User: The target is a Crp/Fnr family transcriptional regulator from Bacillota.

Target sequence: MKEFFSVLLSSPLFAGISEEELAAMLTCLDPRKKDFPQGAFVLRAGDAADAVGLVLSGSVLMIQEDIWGNRNILSGAGQGQTFAAAYACAPGSGLPVSVIAQTPVTVLFLNVSRILHVCPSACAHHSRILRNLLGELAVKNLRLGEKLTHMGQRTTRAKIMSYLSAQAQRLGRYEFDIPFSRQQLADYLAVERSGLSLELGKMKKDGLLDYHKNHFVLKV

Starting minibinder sequence: GLHQYRLMKSKLLRMLSALGIDPAQYDEDYDGEIDYSNANDNEAEMREALKFAVEMQFFLPYALSQ

Modelled complex:
């Protein structure tokens, strides 16, 4: 418990919450820690969800699989970030997506009903937690919407440029790592890996960018 | 899909603005009017915005499956 407090205190979900306030609140939230190996399903589509997931270490990917087994990556979450929060707020609906461990991951599950309703021992900070949860959902919605924008581009090159431009704008720099392997980036952009790799090579040759593994340098 | 998302995004950002939350923190391209003079810490308005954000999170996976 105490070993994870630094991660929790830096999490947007607990923004503006002191260590003492977090300690009192956390027992009410019914925290449940669980470890998953890389590639394991953390949550499966169709399952009931009644807890917010928070990544303590490692990372997860939110995914969809079609009936043919094709995998579409919707988003990810790393240390201090939440996942499945929105779906836990509507527990009767079942998960429309799955969550897998991108790396070996430790997660903390928090009872969302306790977040949404005033807990007797944590009532003084109820409004703060609701505001933080709203901010988290807003960020997650905007990130999913970014994917729609990238997929709306007609060519593989335009999809790559749309994605990389969005990363550069958000980070405020033209050199950065992305949170995806080449295959994962292909799954995120909904393109074939071979086509993605070929197009990146052409873009490098054309002087638009440089790259190595998940590291990119945009040539503006 | 993308048109529906843009409408929902605009609504979400207006709801955040009404709560005194700067939409530019979430969308650098936000060009809507922000009237901080009417902002309040209204729990009912916050819960309404939360409900809408949840609805968006159900919509977007369907839109992205196209």
């Amino acid at each position: 418990m105490k070993e994870f407090f630094s991660v929790l205190l830096s999490s947007p979900l607990f923004a503006g919450i002191s260590e003492e306030e977090l300690a009192a609140m956390l027992t009410c939230l019914d925290p449940r820690k669980k470890d998953f190996p890389q590639g394991a399903f953390v949550l499966r589509a169709g399952d009931a969800a009644d807890a917010v997931g928070l990544v303590l270490s490692g990372s997860v990917l939110m995914i969809q699989e079609d009936i043919w087994g094709n995998r579409n990556i919707l988003s990810g979450a790393g240390q201090g970030q939440t996942f499945a929060a929105a779906y836990a707020c509507a527990p009767g609906s079942g998960l429309p997506v799955s969550v897998i461990a991108q790396t070996p991951v430790t997660v903390l599950f928090l009872n969302v009903s306790r977040i949404l309703h005033v807990c007797p021992s944590a009532c003084a900070h109820h409004s703060r937690i609701l505001r933080n949860l709203l901010g988290e959902l807003a960020v997650k919605n905007l990130r999913l919407g970014e994917k729609l924008t990238h997929m709306g581009q007609r060519t593989t090159r335009a999809k790559i440029m749309s994605y990389l431009s969005a990363q550069a704008q958000r980070l405020g720099r033209y050199e950065f790592d992305i949170p995806f392997s080449r295959q994962q980036l292909a799954d995120y952009l909904a393109v074939e890996r071979s086509g993605l790799s070929l197009e990146l090579g052409k873009m490098k040759k054309d002087g638009l960018l440089d790259y190595h593994k998940n590291h990119f340098v945009l040539k503006v | 899909g993308l048109h529906q998302y843009r409408l929902m995004k605009s609504k979400l950002l207006r709801m955040l603005s009404a709560l005194g939350i700067d939409p530019a923190q979430y969308d650098e391209d936000y060009d809507g009017e922000i009237d901080y003079s009417n902002a309040n810490d209204n729990e009912a308005e916050m819960r309404e915005a939360l409900k809408f954000a949840v609805e968006m999170q159900f919509f977007l996976p369907y839109a992205l499956s196209q």

Expert: All structures and binding effects discussed here are predictions, and none is measured.

User: The first step makes Ala49→Met and Pro61→Arg in the binder's second helix. Is this variant worth synthesizing for tighter binding?

Expert: Probably not; predicted binding looks unchanged. Met49 rests on the target's Leu134, as alanine does. Arg61 keeps the target's Val97 and reaches its Pro96, but gives up its Leu74 and a backbone hydrogen bond to its Gln64. The exchanges may cancel out. The starting design remains the baseline.

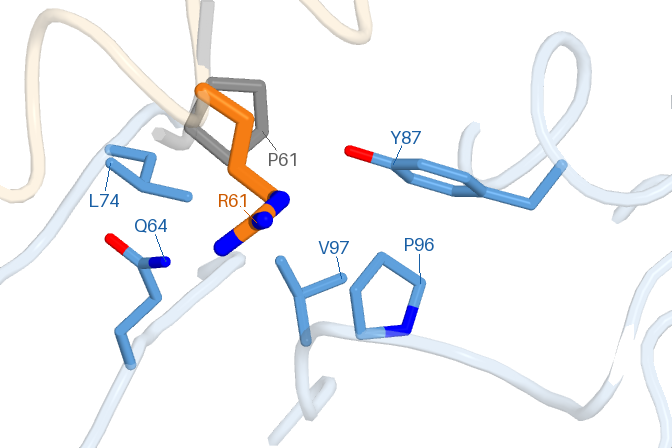
Binder Pro61→Arg, with the old side chain gray, the new one orange, and target residues including Gln64, Leu74, Pro96 and Val97 blue. Each close-up shows one of several predicted models, with close polar atoms joined by dashes; the text follows the consensus of the predictions, so the two can differ.

User: True or false: with Met56→Asp in the second helix, the binder no longer binds as well as the baseline.

Expert: True, it is predicted to bind far less well. Met56 lies against the target's Asn141, whereas the aspartate variant has no reliable bound arrangement. A short, charged side chain is probably costly to bury there.

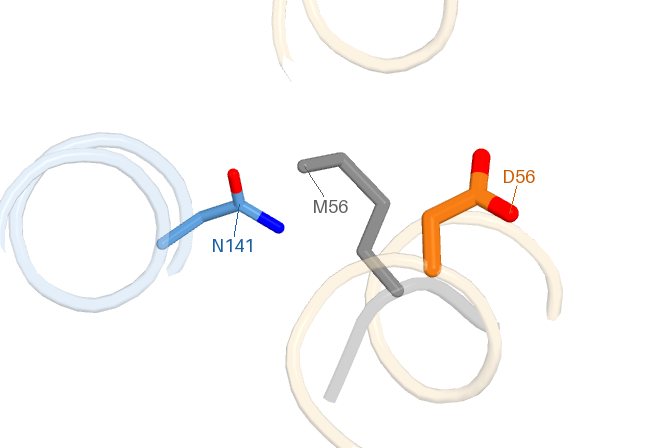
Binder Met56→Asp beside target Asn141.

User: Does Leu60→Thr, one turn further along, weaken binding?

Expert: Yes, the predicted loss is large. Leu60 sits against the target's Asn141 and Leu144, and with threonine no convincing complex emerges. Threonine is smaller, more polar and less suited to a helix, any of which could contribute.

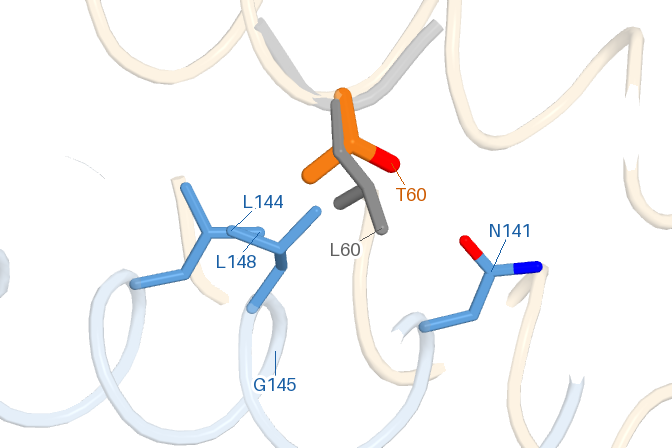
Binder Leu60→Thr near target Asn141, Leu144, Gly145 and Leu148.

User: Do Leu16→Met in the first helix and Phe58→Tyr in the second undermine what the baseline does well?

Expert: No, predicted binding keeps pace. Met16 retains the target's Leu134 and adds its Ala138, while Tyr58 meets the same target residues as phenylalanine: Tyr87, Ala90, Ser93 and Pro96. These conservative substitutions seem tolerated together, but neither is carried forward.

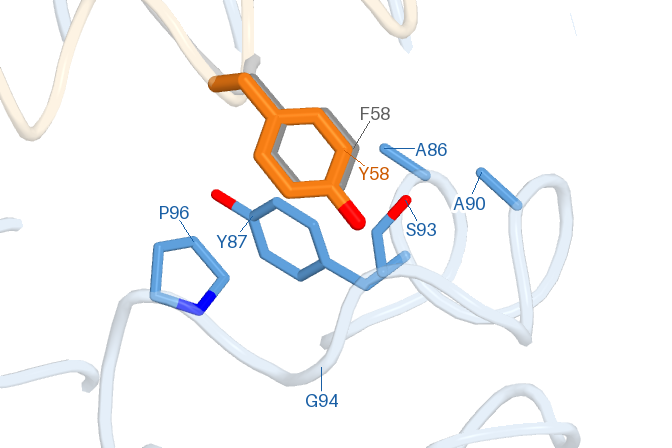
Binder Phe58→Tyr among target Tyr87, Ala90, Ser93 and Pro96.

User: Is a variant with Met56→Thr and Gln57→Trp, neighbours in the second helix, worth making for tighter binding?

Expert: No, it is expected to bind far worse. Thr56 only grazes the target's Asn141. Trp57 spreads onto the target's Met62, Lys140 and Leu144 and hydrogen bonds to its Tyr87, but lacks glutamine's hydrogen bonding to Asn141. The binder's first helix also loses contacts. The bulky ring, the missing methionine or both could be responsible.

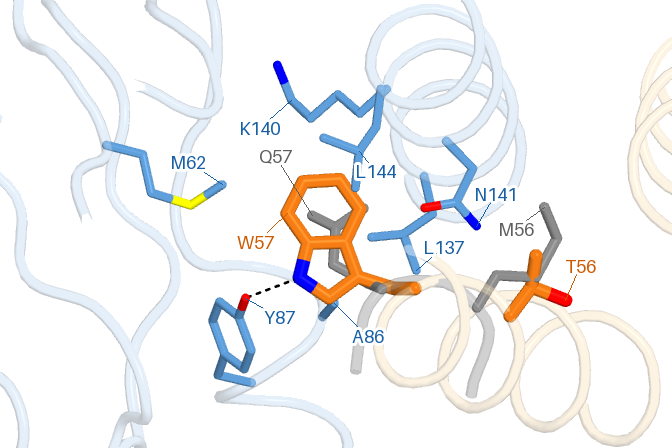
Binder Gln57→Trp and Met56→Thr near target Met62, Tyr87, Lys140, Asn141 and Leu144.

User: True or false: Leu12→Ile in the first helix leaves binding weaker than the baseline's.

Expert: True, modelled binding is weaker. Ile12 keeps the target's Ala138 and adds its Leu142, but binder Leu16, Ile21 and Leu50 part from target Leu134, Arg131 and Leu137, respectively. Branching next to the backbone may shift how the helix sits.

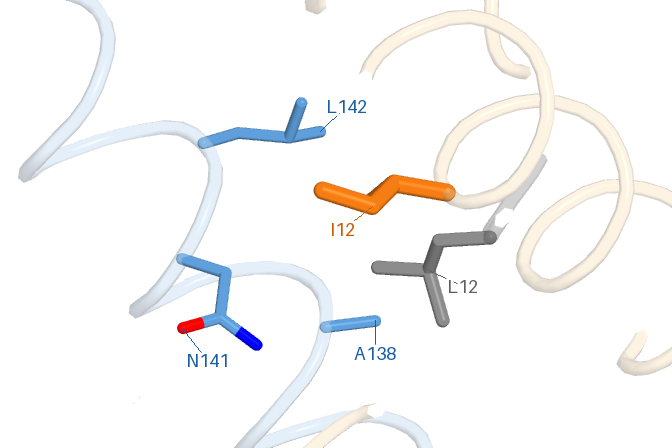
Binder Leu12→Ile beside target Ala138, Asn141 and Leu142.

User: Do Tyr5→Ser in the first helix and Val54→Phe in the second weaken binding?

Expert: Yes, severely in the prediction, which finds no dependable placement for the binder. In the baseline, Tyr5 covers the target's Gly145 and Leu148, and Val54 fits against its Ala86 and Cys89. Serine may leave a gap and phenylalanine may crowd its site, though this step cannot separate the two.

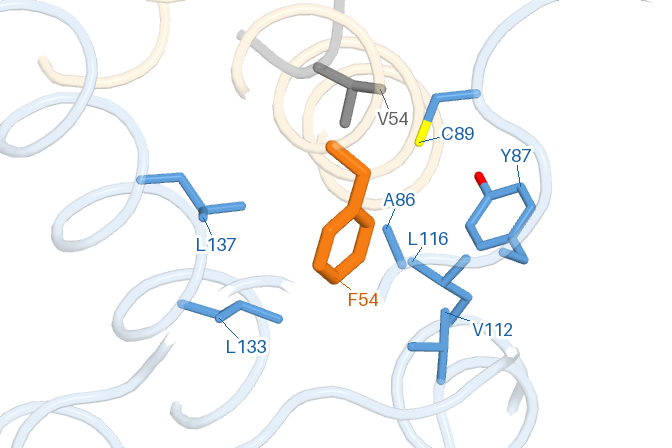
Binder Val54→Phe near target Ala86, Cys89, Leu133 and Leu137.

User: Do Glu28→Asp in the binder's loop and Pro61→Val in its second helix undermine the baseline?

Expert: No, they build on it, with better predicted binding, and this variant becomes the baseline. Asp28 loses glutamate's hydrogen bond to the target's Gln169. Val61 keeps the target's Leu74 but not its Val97 or Gln64, and binder Gln57 gains contact with target Leu144. The contacts do not readily explain the gain. Replacing proline may make the helix more regular, but Arg61 brings no gain in its own pairing, and neither substitution here is tested alone.

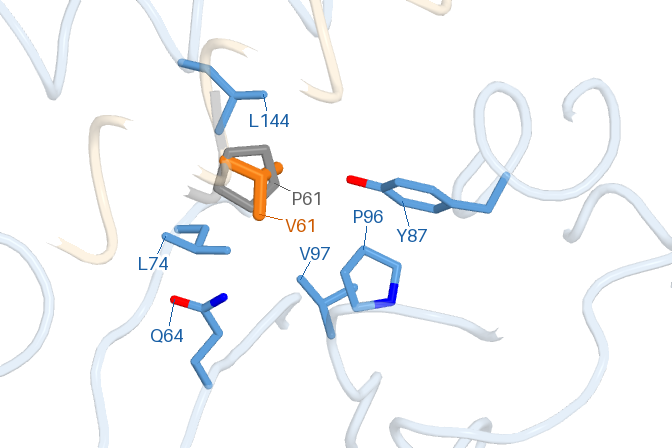
Binder Pro61→Val near target Gln64, Leu74, Pro96 and Val97.

User: Is the Leu60→Ala variant worth synthesizing if my goal is tighter binding?

Expert: No, it is predicted to bind worse. Ala60 still touches the target's Leu144 but no longer reaches its Asn141. Since alanine suits a helix well, the loss suggests that leucine's nonpolar bulk matters.

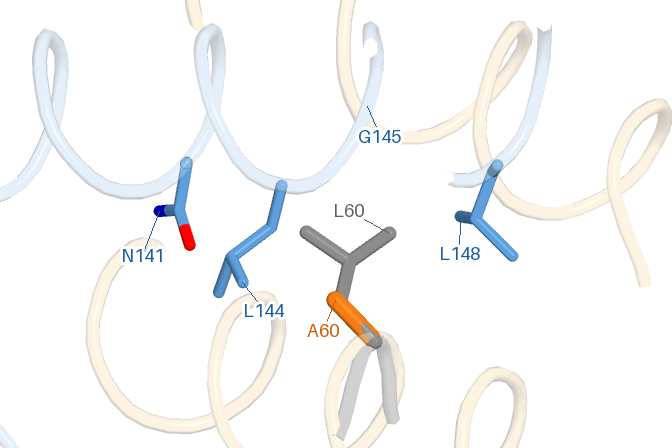
Binder Leu60→Ala facing target Asn141, Leu144, Gly145 and Leu148.

User: True or false: with the loop substitutions Ile21→Trp and Ala39→Asp, the binder falls behind the baseline.

Expert: False; it is expected to bind about as well. Trp21 stays on the target's Arg131 and extends to its Gly135, which binder Tyr26 gives up. Ala39 hardly reaches that arginine, and Asp39 finds no lasting partner. The added bulk and charge bring no apparent benefit, so the baseline stands.

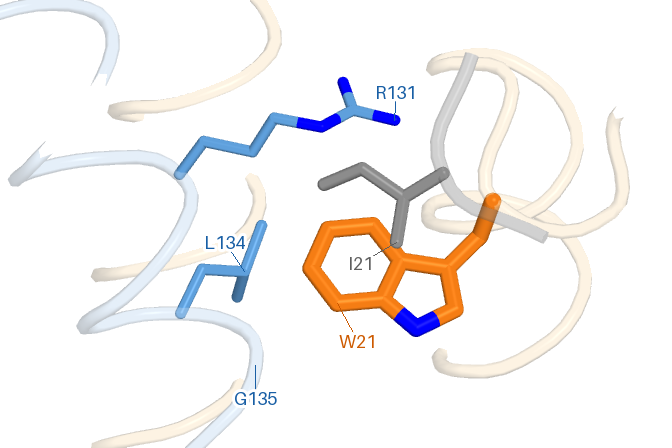
Binder Ile21→Trp beside target Arg131, Leu134 and Gly135.

User: Does Ala63→Ile, near the end of the second helix, weaken binding?

Expert: Yes, computed binding drops sharply. Alanine only brushes the target's Leu148, while isoleucine presses against it. Elsewhere, binder Leu16, Ile21 and Tyr26 lose target Leu134, Arg131 and Gly135, respectively. The larger side chain may act as a wedge that shifts the binder.

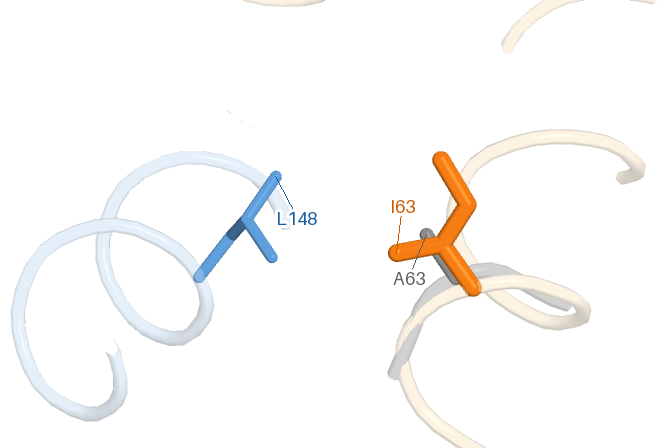
Binder Ala63→Ile next to target Leu148.

User: Does pairing Leu60→Ala with Val61→Ile undermine what the baseline does well?

Expert: Yes, predicted binding is worse. Ala60 again loses the target's Asn141, while Ile61 trades the target's Leu74 for its Pro96, Val97 and Leu144. The outcome resembles that of Leu60→Ala alone, so a larger neighbour apparently cannot make up for the missing leucine.

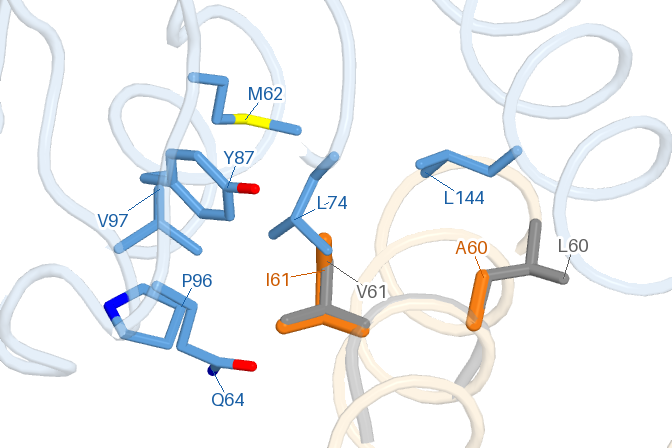
Binder Val61→Ile and Leu60→Ala near target Leu74, Pro96, Val97 and Leu144.

User: Is a variant with Leu2→Lys in the first helix and Leu60→Pro in the second worth making for tighter binding?

Expert: No, it is predicted to bind far worse, and its position on the target becomes uncertain. In the baseline, binder Leu2 rests on target Leu148, and binder Leu60 on target Asn141 and Leu144. Proline probably disrupts the helix as well as removing leucine's bulk, while lysine brings a charge to a nonpolar contact. Either or both could cause the loss.

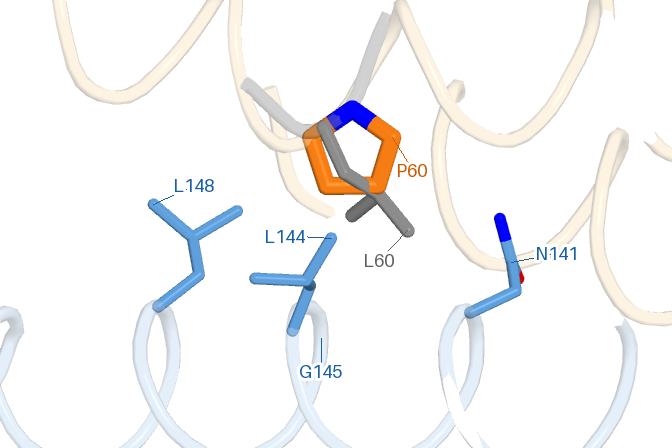
Binder Leu60→Pro near target Asn141, Leu144, Gly145 and Leu148.

User: True or false: with Gln57→His in the second helix, the binder no longer binds as well as the baseline.

Expert: False; predicted binding improves, and this becomes the baseline. Gln57 touches the target's Ala86 and Leu144 and hydrogen bonds to its Asn141. His57 instead nestles among the target's Met62, Ala86 and Tyr87, hydrogen bonding to the tyrosine. Binder Asp41 also regains a salt bridge to target Arg131. A compact, polar ring seems to suit this site. Trp57 reaches the same partners in a much poorer variant, so either its size or the accompanying Met56→Thr may account for the difference.

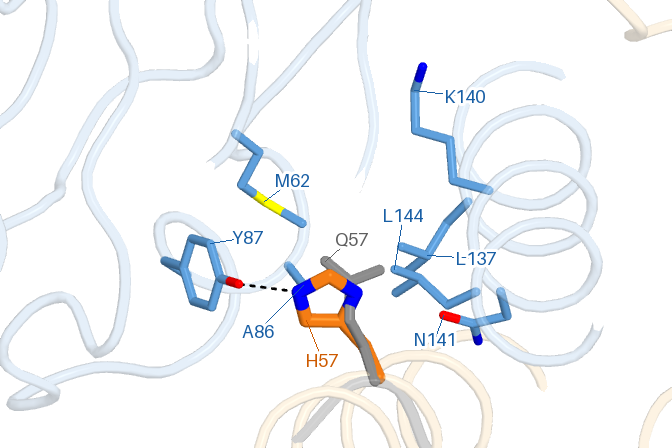
Binder Gln57→His among target Met62, Ala86, Tyr87, Asn141 and Leu144.

User: Does Asp28→Phe in the binder's loop weaken binding?

Expert: No, modelled binding looks unaffected. In the current baseline, Asp28 hydrogen bonds to the target's Gln81 and forms salt bridges with its Arg143 and Arg170. Phe28 gives up those bonds but lies against Gln81 and Arg143, and binder Asp27 picks up target Val139. The new packing may offset the lost charge pairing. Aspartate stays.

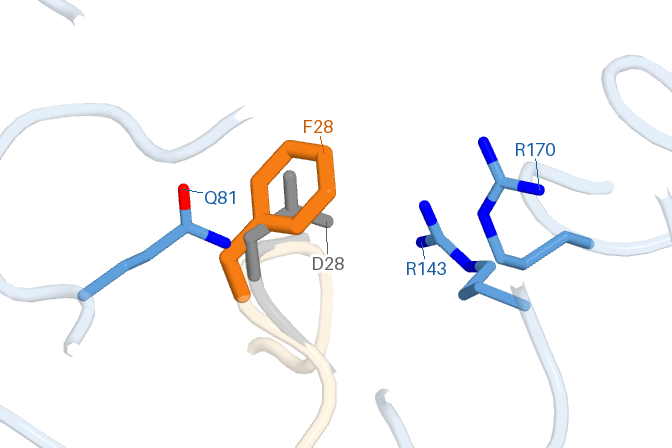
Binder Asp28→Phe beside target Gln81, Arg143 and Arg170.

User: Which design is best overall, and what does this target want from a binder?

Expert: The best design carries Glu28→Asp, Gln57→His and Pro61→Val, and is predicted to bind far better than the starting one.

Final sequence: GLHQYRLMKSKLLRMLSALGIDPAQYDDDYDGEIDYSNANDNEAEMREALKFAVEMHFFLVYALSQ

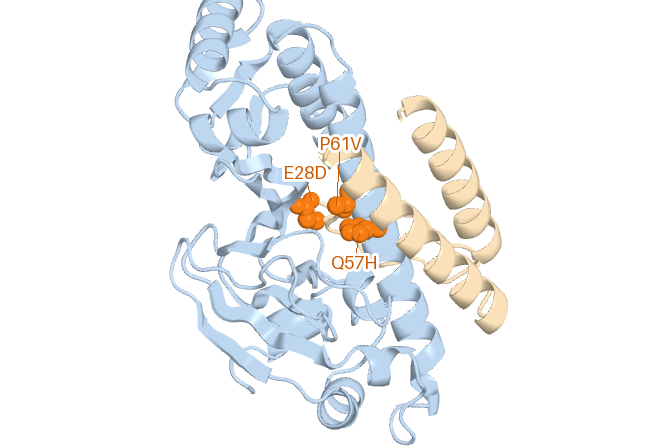
The final complex, with the target pale blue, the binder pale orange, and the substituted side chains Asp28, His57 and Val61 as orange spheres.

The predictions favor two binder helices laying mostly nonpolar side chains along the target's helical stretch from Leu130 to Leu148. Binder Met56 and Leu60 appear central, with sizeable nonpolar side chains around target Asn141 and Leu144. Histidine is favored at binder position 57, where it can both pack against and hydrogen bond to target Tyr87, and it is the only substitution that helps when tested alone. Val61 and Asp28 are favored as a pair. Binder position 58 appears to accept either phenylalanine or tyrosine, and loop positions 21, 28 and 39 seem tolerant.

The predictions argue against aspartate at binder position 56, smaller or more polar residues at 60, and isoleucine in place of Leu12 or the small Ala63. Lys2 with Pro60, Ser5 with Phe54, and Thr56 with Trp57 are strongly disfavored as pairs, though the blame within each is unresolved. Throughout, a side chain that touches more of the target does not necessarily improve predicted binding, so fit seems to matter more than reach.